# Fitting a minibinder to the scallop sulfhydryl light chain

This site on the sulfhydryl light chain of scallops (Pectinidae) posed a mixed chemical problem. Methionines and aromatic rings offered a greasy surface, but many acidic side chains lay alongside them. A binder had to cover the nonpolar atoms without stranding those carboxylates away from water or a partner.

The target sequence: MVEHLTEEQINEFKEAFVVFDAGDSAIPAKDCGTVMRSLGYNPTQSQLTEWVAAADRDGTGLVDFPSFLVMMAKKLEDPEEDEEEMKEYFRTFDTEGTGFLNAAEFRNMMTSIGDKLTDDEVDEMIREADLDGNGHINYEAFVTMMSMK

The starting 85-residue minibinder: MSRAKRRRIRRIRRQSVQRRFARYLEKFAARLGNSPEAQRLKAAISDAISSLLALAGSEDDNAITPGWLIYLVMTWRYWRFRRAN

Folding the sequences together gives this model.
């Protein structure tokens, strides 16, 4: 709920909100999805329809910042948010949209950050991510596997 | 939309995502017990959180890739810990 948002989270959400606020401390209800996406969230159309209806009960077509915070708090309670975000970033490297990365591409990604996995750890991660043993990494399946209880 | 506005949105998104990854890692750490193996993983997670927050404070608009990779590695390490325990 909103009382669980940190001051940092609230400031972060306010920073995005004001980009779309034309000076009235409210945004058009139709822009709520765009604000969420500018923060890196990916709400479904069903979620937006439900949350906007709750936020704009009077049908004014406007959502003020406190009502937007309620929407964000609901999005943060989405149990699949972290899994979907991991998949989304894999997709940015899969420019052909195949659903796969080859093992060499994956290794290059892992060595590009300057942060330290040992060569053995990289090898083991690739081996585990190559679920079918064919040298191509089905990254959505890999992410789902890592999210299983 | 202006070039300056697009740059502002990109920075906001990068910072939001990197801070969110740090919050997800805090949740992983909260689920770990107190075994020596869990304590080692908590320490690695703490270092990863510090790195993500430093990246979020950076002015480098292209820093999103390092943040995501840190999160991926810690997610993988957390998953392996759970599988082994």
């Amino acid at each position: 709920m909103v009382e669980h948002l940190t001051e940092e989270q609230i400031n972060e959400f306010k920073e995005a909100f004001v980009v779309f606020d034309a000076g009235d401390s409210a945004i058009p209800a139709k822009d709520c999805g765009t604000v969420m996406r500018s923060l890196g969230y990916n709400p479904t159309q069903s979620q937006l329809t439900e949350w906007v209806a709750a936020a704009d009960r009077d049908g004014t077509g406007l959502v003020d910042f406190p009502s937007f915070l309620v929407m964000m708090a609901k999005k943060l309670e989405d149990p699949e948010e972290d899994e979907e975000e991991m998949k989304e970033y894999f997709r940015t490297f899969d420019t052909e949209g195949t659903g796969f990365l080859n093992a060499a591409e994956f290794r290059n990604m892992m060595t590009s950050i300057g942060d330290k996995l040992t060569d053995d750890e990289v090898d083991e991660m690739i081996r585990e991510a190559d679920l079918d043993g064919n040298g191509h990494i089905n990254y959505e399946a890999f992410v789902t596997m890592m999210s299983m209880k | 939309m202006s070039r300056a506005k697009r740059r502002r949105i990109r920075r906001i998104r990068r910072q939001s995502v990197q801070r969110r990854f740090a919050r997800y890692l805090e949740k992983f750490a909260a689920r770990l017990g107190n075994s020596p193996e869990a304590q080692r993983l908590k320490a690695a997670i703490s270092d990863a959180i510090s790195s993500l927050l430093a990246l979020a404070g950076s002015e480098d608009d292209n820093a999103i890739t390092p943040g995501w990779l840190i999160y991926l590695v810690m997610t993988w390490r957390y998953w392996r810990f759970r599988r082994a325990n």

All structures and binding outcomes here came from computation, and none was measured.

The binder's arginine-rich helix 1 lay along the target from Glu8 to Tyr41 and also reached Asp82, Glu85 and Tyr89. Its helix 3 covered the methionine-rich surface and met Glu124 and Glu128. Each trial mutated the working design, the best binder up to that point.

## Trial 1: Y71D

Binder Tyr71, in helix 3, rested against target Met86. Checked in silico, Y71D looked like a severe downgrade. No reliable pose emerged, so there were no new contacts to read. A carboxylate probably made a poor substitute for a ring beside methionine, especially on an acidic target.

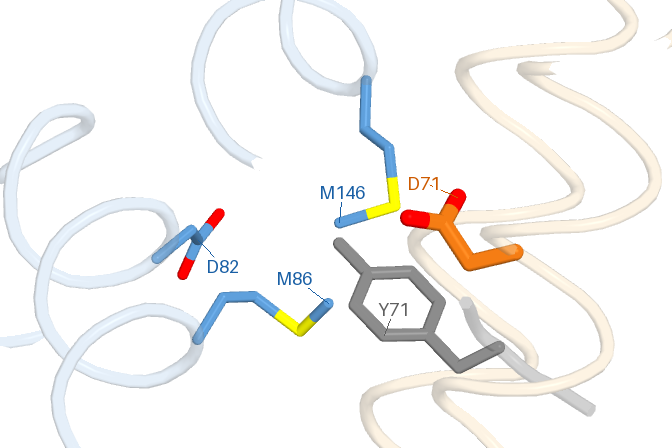
Y71D with target Asp82, Met86 and Met146; close-ups show the old side chain in gray, the new in orange and target residues in blue. Throughout, dashed lines are the polar contacts of just the one model drawn; the text follows the consensus of the predictions, so the two can differ.

## Trial 2: L72Y+R82K

In binder helix 3, Leu72 sat among target Met86, Phe90, Met110 and Met125, while Arg82 hydrogen-bonded to the target's Lys149 backbone. In the models, L72Y+R82K appeared to compromise binding. Tyr72 traded Met110 and Met125 for Phe142 and Met146, and Lys82 found no lasting partner. Either change could have been responsible.

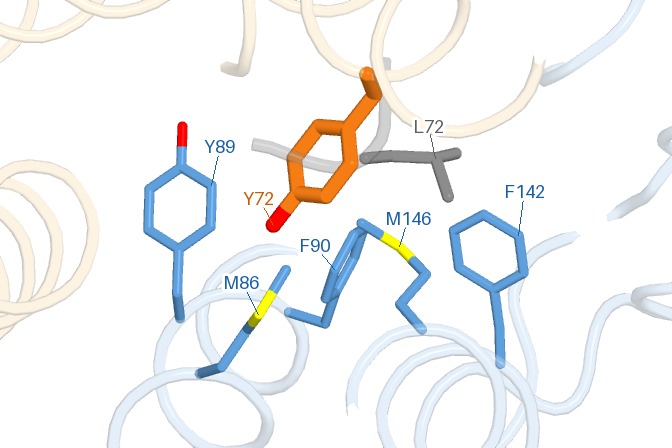
L72Y with target Met86, Tyr89, Phe90, Phe142 and Met146, the old binder overlaid on the new pose.

## Trial 3: R11K+R82L

Binder Arg11, in helix 1, formed a salt bridge with target Glu15, and Arg82 held target Lys149. R11K+R82L yielded a looser predicted binder. Neither replacement kept a steady contact. Lysine preserved the charge but perhaps lacked arginine's reach, while leucine's side chain could not hydrogen-bond.

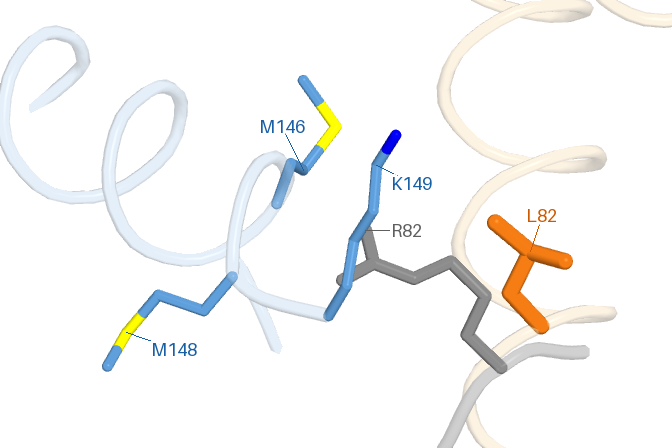
R82L with target Met146, Met148 and Lys149.

## Trial 4: R80A+R83Y

Late in binder helix 3, Arg80 paired with target Glu124 and Glu128, and Arg83 with Glu128. Computationally, R80A+R83Y looked like a step down. Both positions disengaged and the pose shifted, plausibly because the glutamates had lost these positive partners.

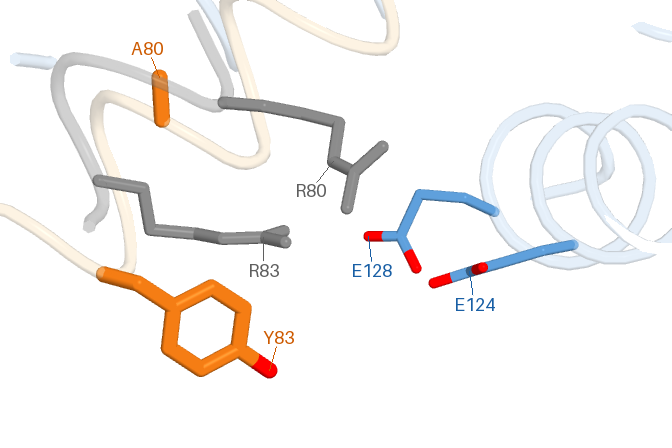
R80A+R83Y with target Glu124 and Glu128.

## Trial 5: L72Y+V73L

Binder Leu72 lay among the target's methionines, and its neighbor Val73 touched target Leu117. L72Y+V73L was predicted to weaken binding sharply. Leu73 added target Met125, but Tyr72 lost Met110 and Met125 while hydrogen-bonding to the Met86 backbone. Binder Trp68 also left target Phe90 and Met109, suggesting that the added bulk disturbed nearby packing.

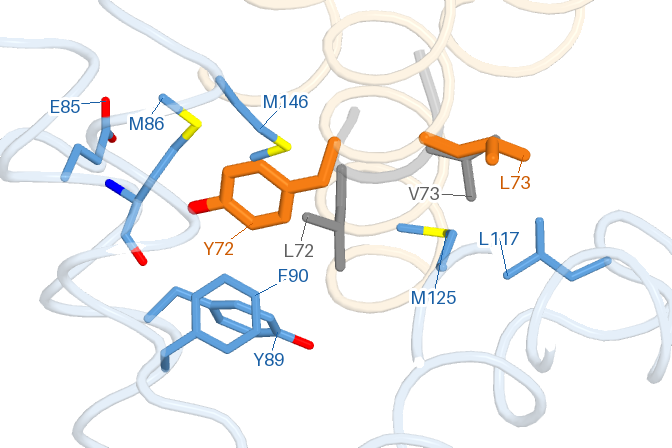
L72Y+V73L with target Glu85, Met86, Tyr89, Phe90, Leu117, Met125 and Met146.

## Trial 6: W76H

Binder Trp76, in helix 3, packed against target Glu124, Met125, Glu128 and Met146, and hydrogen-bonded to Glu128. W76H gave a far looser binder in the prediction. His76 lost Met125 and the hydrogen bond, and binder Leu72 lost target Met86 and Met125. The smaller, more polar ring probably could not fill the space.

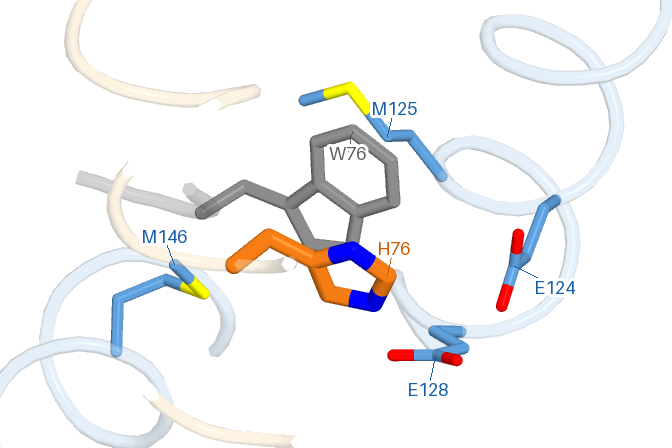
W76H with target Glu124, Met125, Glu128 and Met146, the old binder overlaid on the new pose.

## Trial 7: R20N+W79F

Binder Arg20, in helix 1, hydrogen-bonded to target Tyr41 and the Leu39 and Gly40 backbones, and paired with Glu85. Binder Trp79, in helix 3, covered target Glu128, Met145 and Met146. Tested in silico, R20N+W79F looked like a downgrade. The pose moved, Asn20 kept the Tyr41 bond without the backbone bonds or salt bridge, and Phe79 lost tryptophan's hydrogen bond to the Met145 backbone. Losses at either site could explain the result.

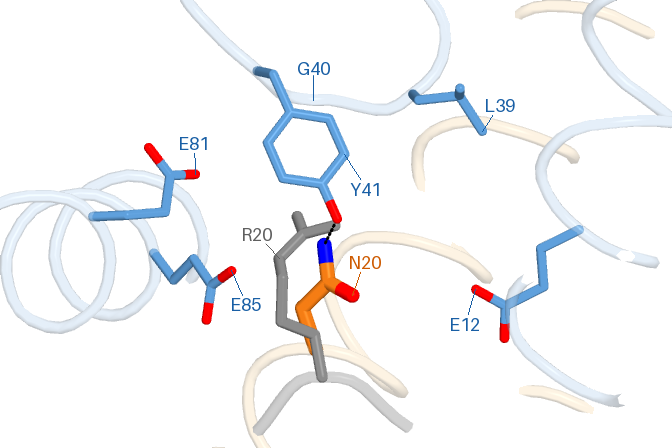
R20N with target Glu12, Leu39, Gly40, Tyr41, Glu81 and Glu85.

## Trial 8: W76L

Binder Trp76 spanned target methionines and glutamates alike. In the calculations, W76L appeared to reduce binding. Leu76 touched target Met110 and Met125 but gave up Glu124, Glu128 and Met146. Leucine cost less than histidine had, suggesting that nonpolar packing mattered here and that indole best combined it with a hydrogen bond.

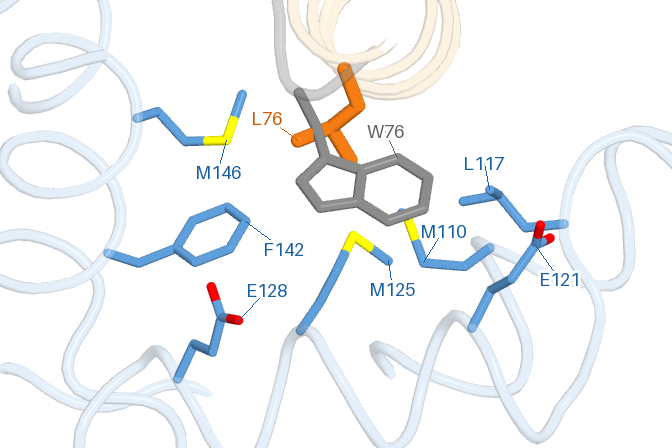
W76L with target Met110, Leu117, Glu121, Met125, Glu128, Phe142 and Met146.

## Trial 9: R11M+Y71F

Binder Arg11 paired with target Glu15, and Tyr71 leaned on target Met86. R11M+Y71F produced a much weaker predicted binder. Met11 made no steady contact. Phe71 still touched Met86, although binder Leu72 and Thr75 no longer did. The cost of the lost charge could not be separated from that of the missing hydroxyl.

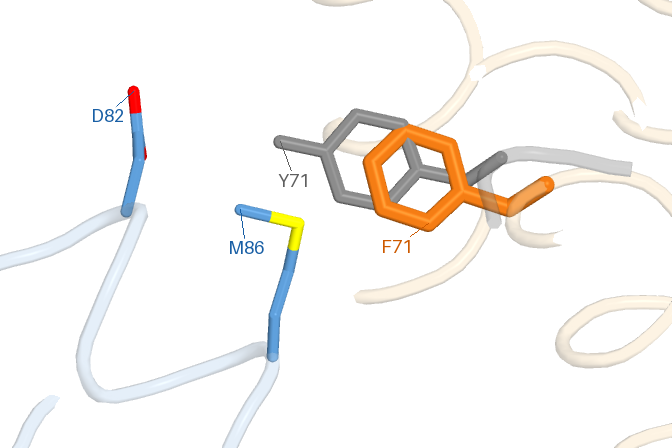
Y71F with target Asp82 and Met86.

## Trial 10: R83W

Binder Arg83 formed a salt bridge with target Glu128. Modelled alone, R83W looked like a loss. Trp83 only grazed target Lys149. Like tyrosine earlier, this ring apparently found little packing to replace the charge pair.

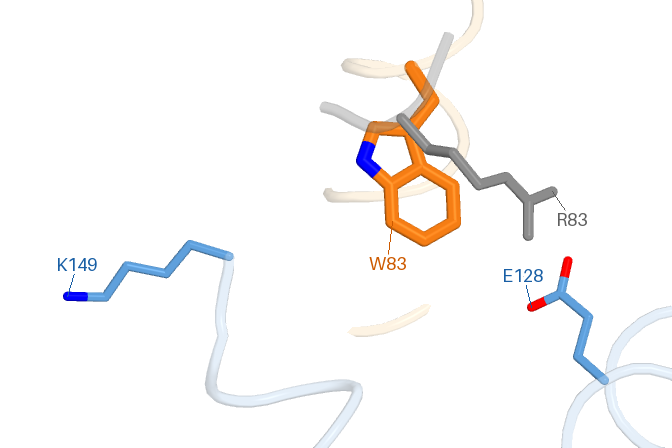
R83W with target Glu128 and Lys149.

## Trial 11: V73I

Binder Val73 touched target Leu117. In the models, V73I appeared to boost binding, and it entered the working design. Ile73 kept Leu117 and reached target Met110, probably filling a small nonpolar gap with its extra carbon. Leucine had also extended the contacts here, but only alongside L72Y, which obscured its own effect.

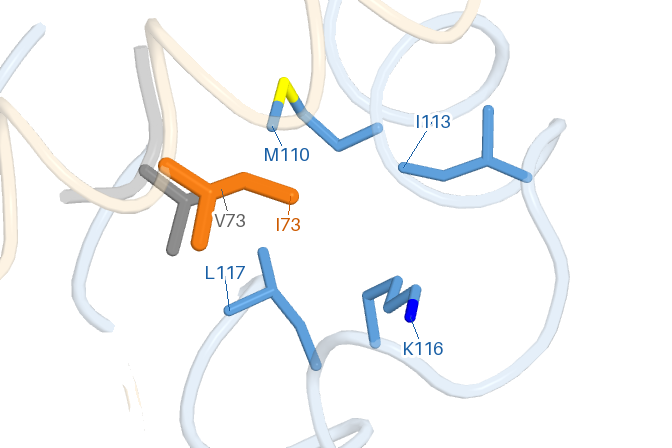
V73I with target Met110, Ile113, Lys116 and Leu117.

## Trial 12: Y24H

Binder Tyr24, in helix 1, now hydrogen-bonded to target Asp82 and Glu85. Y24H yielded a looser predicted binder. His24 kept both bonds, so the local contacts did not explain the decline. Farther away, binder Arg82 lost a hydrogen bond to the target's Met148 backbone.

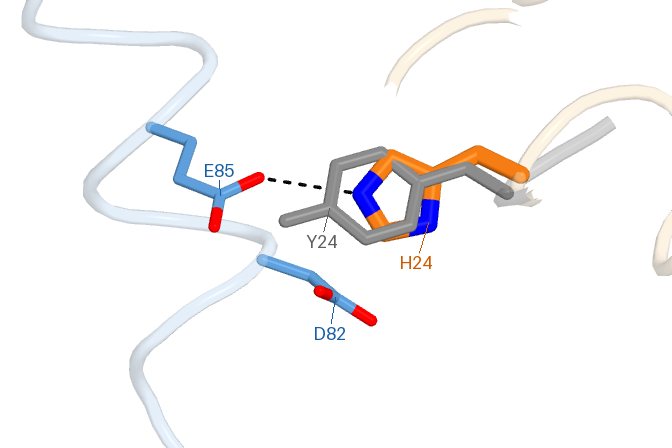
Y24H with target Asp82 and Glu85.

## Trial 13: S16A

Binder Ser16, in helix 1, touched target Leu39 and hydrogen-bonded to its backbone. Checked computationally, S16A looked like a downgrade. Ala16 retained the packing without the bond, suggesting that the hydroxyl helped hold the helix in place.

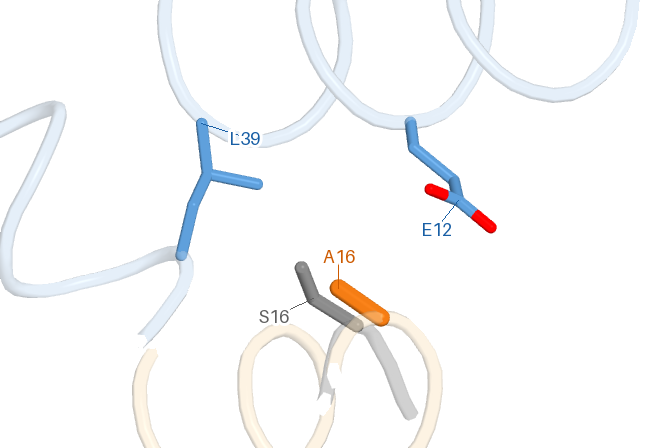
S16A with target Glu12 and Leu39.

## Trial 14: L72Y

Binder Leu72 still contacted target Met86, Phe90, Met110 and Met125. On its own, L72Y was predicted to damage binding badly. Tyr72 gained target Phe106 and Phe142 but lost Met125, so touching more residues did not mean fitting better. All the designs containing Tyr72 had declined, suggesting that its rigid ring and hydroxyl suited this pocket poorly.

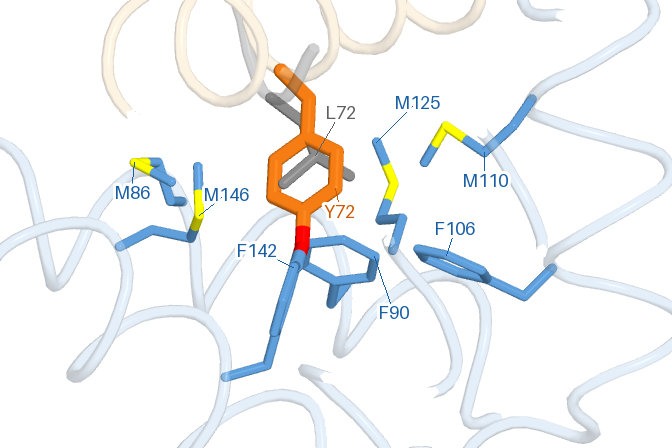
L72Y with target Met86, Phe90, Phe106, Met110, Met125, Phe142 and Met146.

## Trial 15: S51I+W68F

Binder Ser51, in helix 2, only brushed target Lys116, while Trp68, in helix 3, lay against target Tyr89, Phe90, Phe93 and Met109. S51I+W68F gave a weaker binder in the prediction. Ile51 remained peripheral, Phe68 exchanged Met109 for Met86, and binder Thr65 reached target Phe93. These contacts offered no clear explanation.

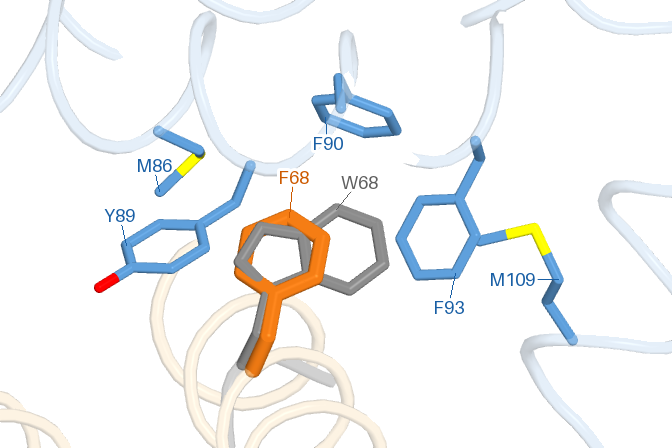
W68F with target Met86, Tyr89, Phe90, Phe93 and Met109.

## Trial 16: Y24R+W68F

Binder Tyr24 hydrogen-bonded to target Asp82 and Glu85, and Trp68 sat against the target's aromatic cluster. In silico, Y24R+W68F looked like an upgrade, and both mutations joined the working design. Arg24 formed salt bridges with both carboxylates, while Phe68 packed as in the previous trial. A full positive charge, which tyrosine and largely neutral histidine lacked, was a plausible reason, although neither mutation was tested alone.

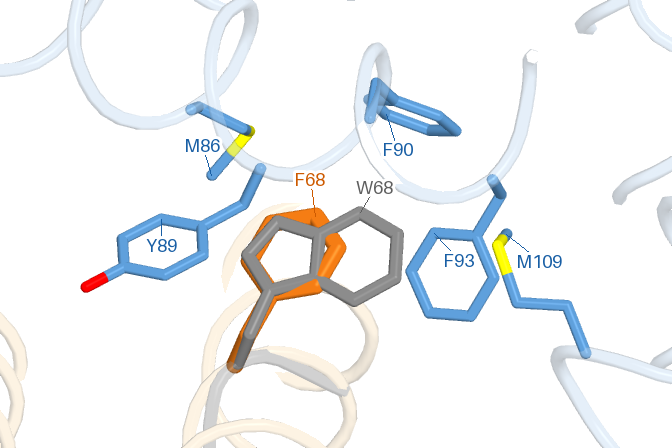
W68F with target Met86, Tyr89, Phe90, Phe93 and Met109.

## Trial 17: P66I

Binder Pro66, early in helix 3, touched target Ile113. In the models, P66I appeared to strengthen binding, and it was kept. Ile66 touched the same residue, so the contacts left the gain unexplained. Isoleucine may have packed more closely or eased proline's backbone constraint.

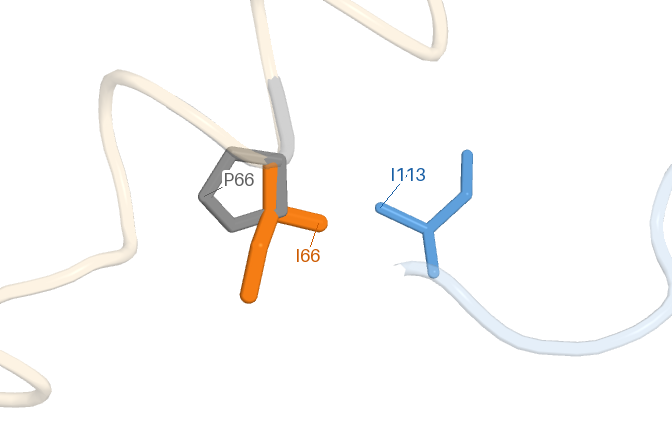
P66I with target Ile113.

## The resulting design

The best design carried Y24R+P66I+W68F+V73I. It was predicted to bind far better than the starting binder, with a confidently modelled interface.

Its sequence: MSRAKRRRIRRIRRQSVQRRFARRLEKFAARLGNSPEAQRLKAAISDAISSLLALAGSEDDNAITIGFLIYLIMTWRYWRFRRAN

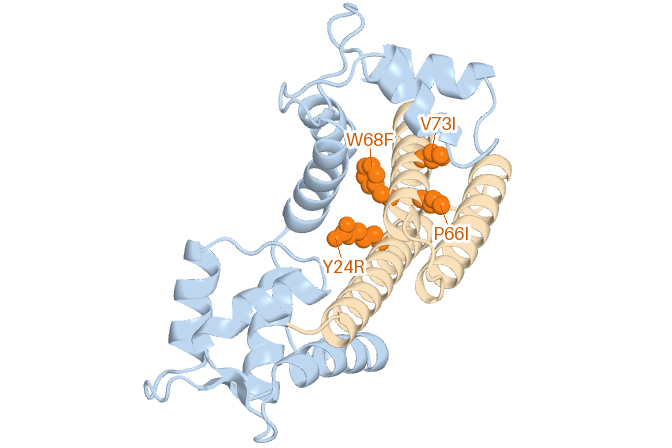
The final complex, with the target in pale blue, the binder in pale orange and side chains differing from the start as orange spheres.

## What this target wants

The predictions favored a closely fitted nonpolar face on binder helix 3: Leu72 against target Met86, Phe90 and Met125, Ile73 against Met110 and Leu117, and Ile66 against Ile113. Binder Trp76 was preferred where the target's methionines met Glu128. The best design also kept Tyr71 on target Met86 and Trp79 on Met145 and Met146, with Phe68 against the aromatic cluster, though phenylalanine's advantage there remained unproven.

Around that face, the models favored positive partners for the target's acids, most directly binder Arg83 for Glu128. Paired mutations gave less certain support for binder Arg11, Arg20, Arg24 and Arg80 opposite carboxylates, and for Arg82 at the target's C-terminal backbone. Binder position 16 preferred serine's hydroxyl to alanine beside target Leu39.

The predictions argued against aspartate at binder position 71, tyrosine at 72, smaller side chains at 76, histidine at 24, and exchanging salt-bridging arginines for uncharged residues.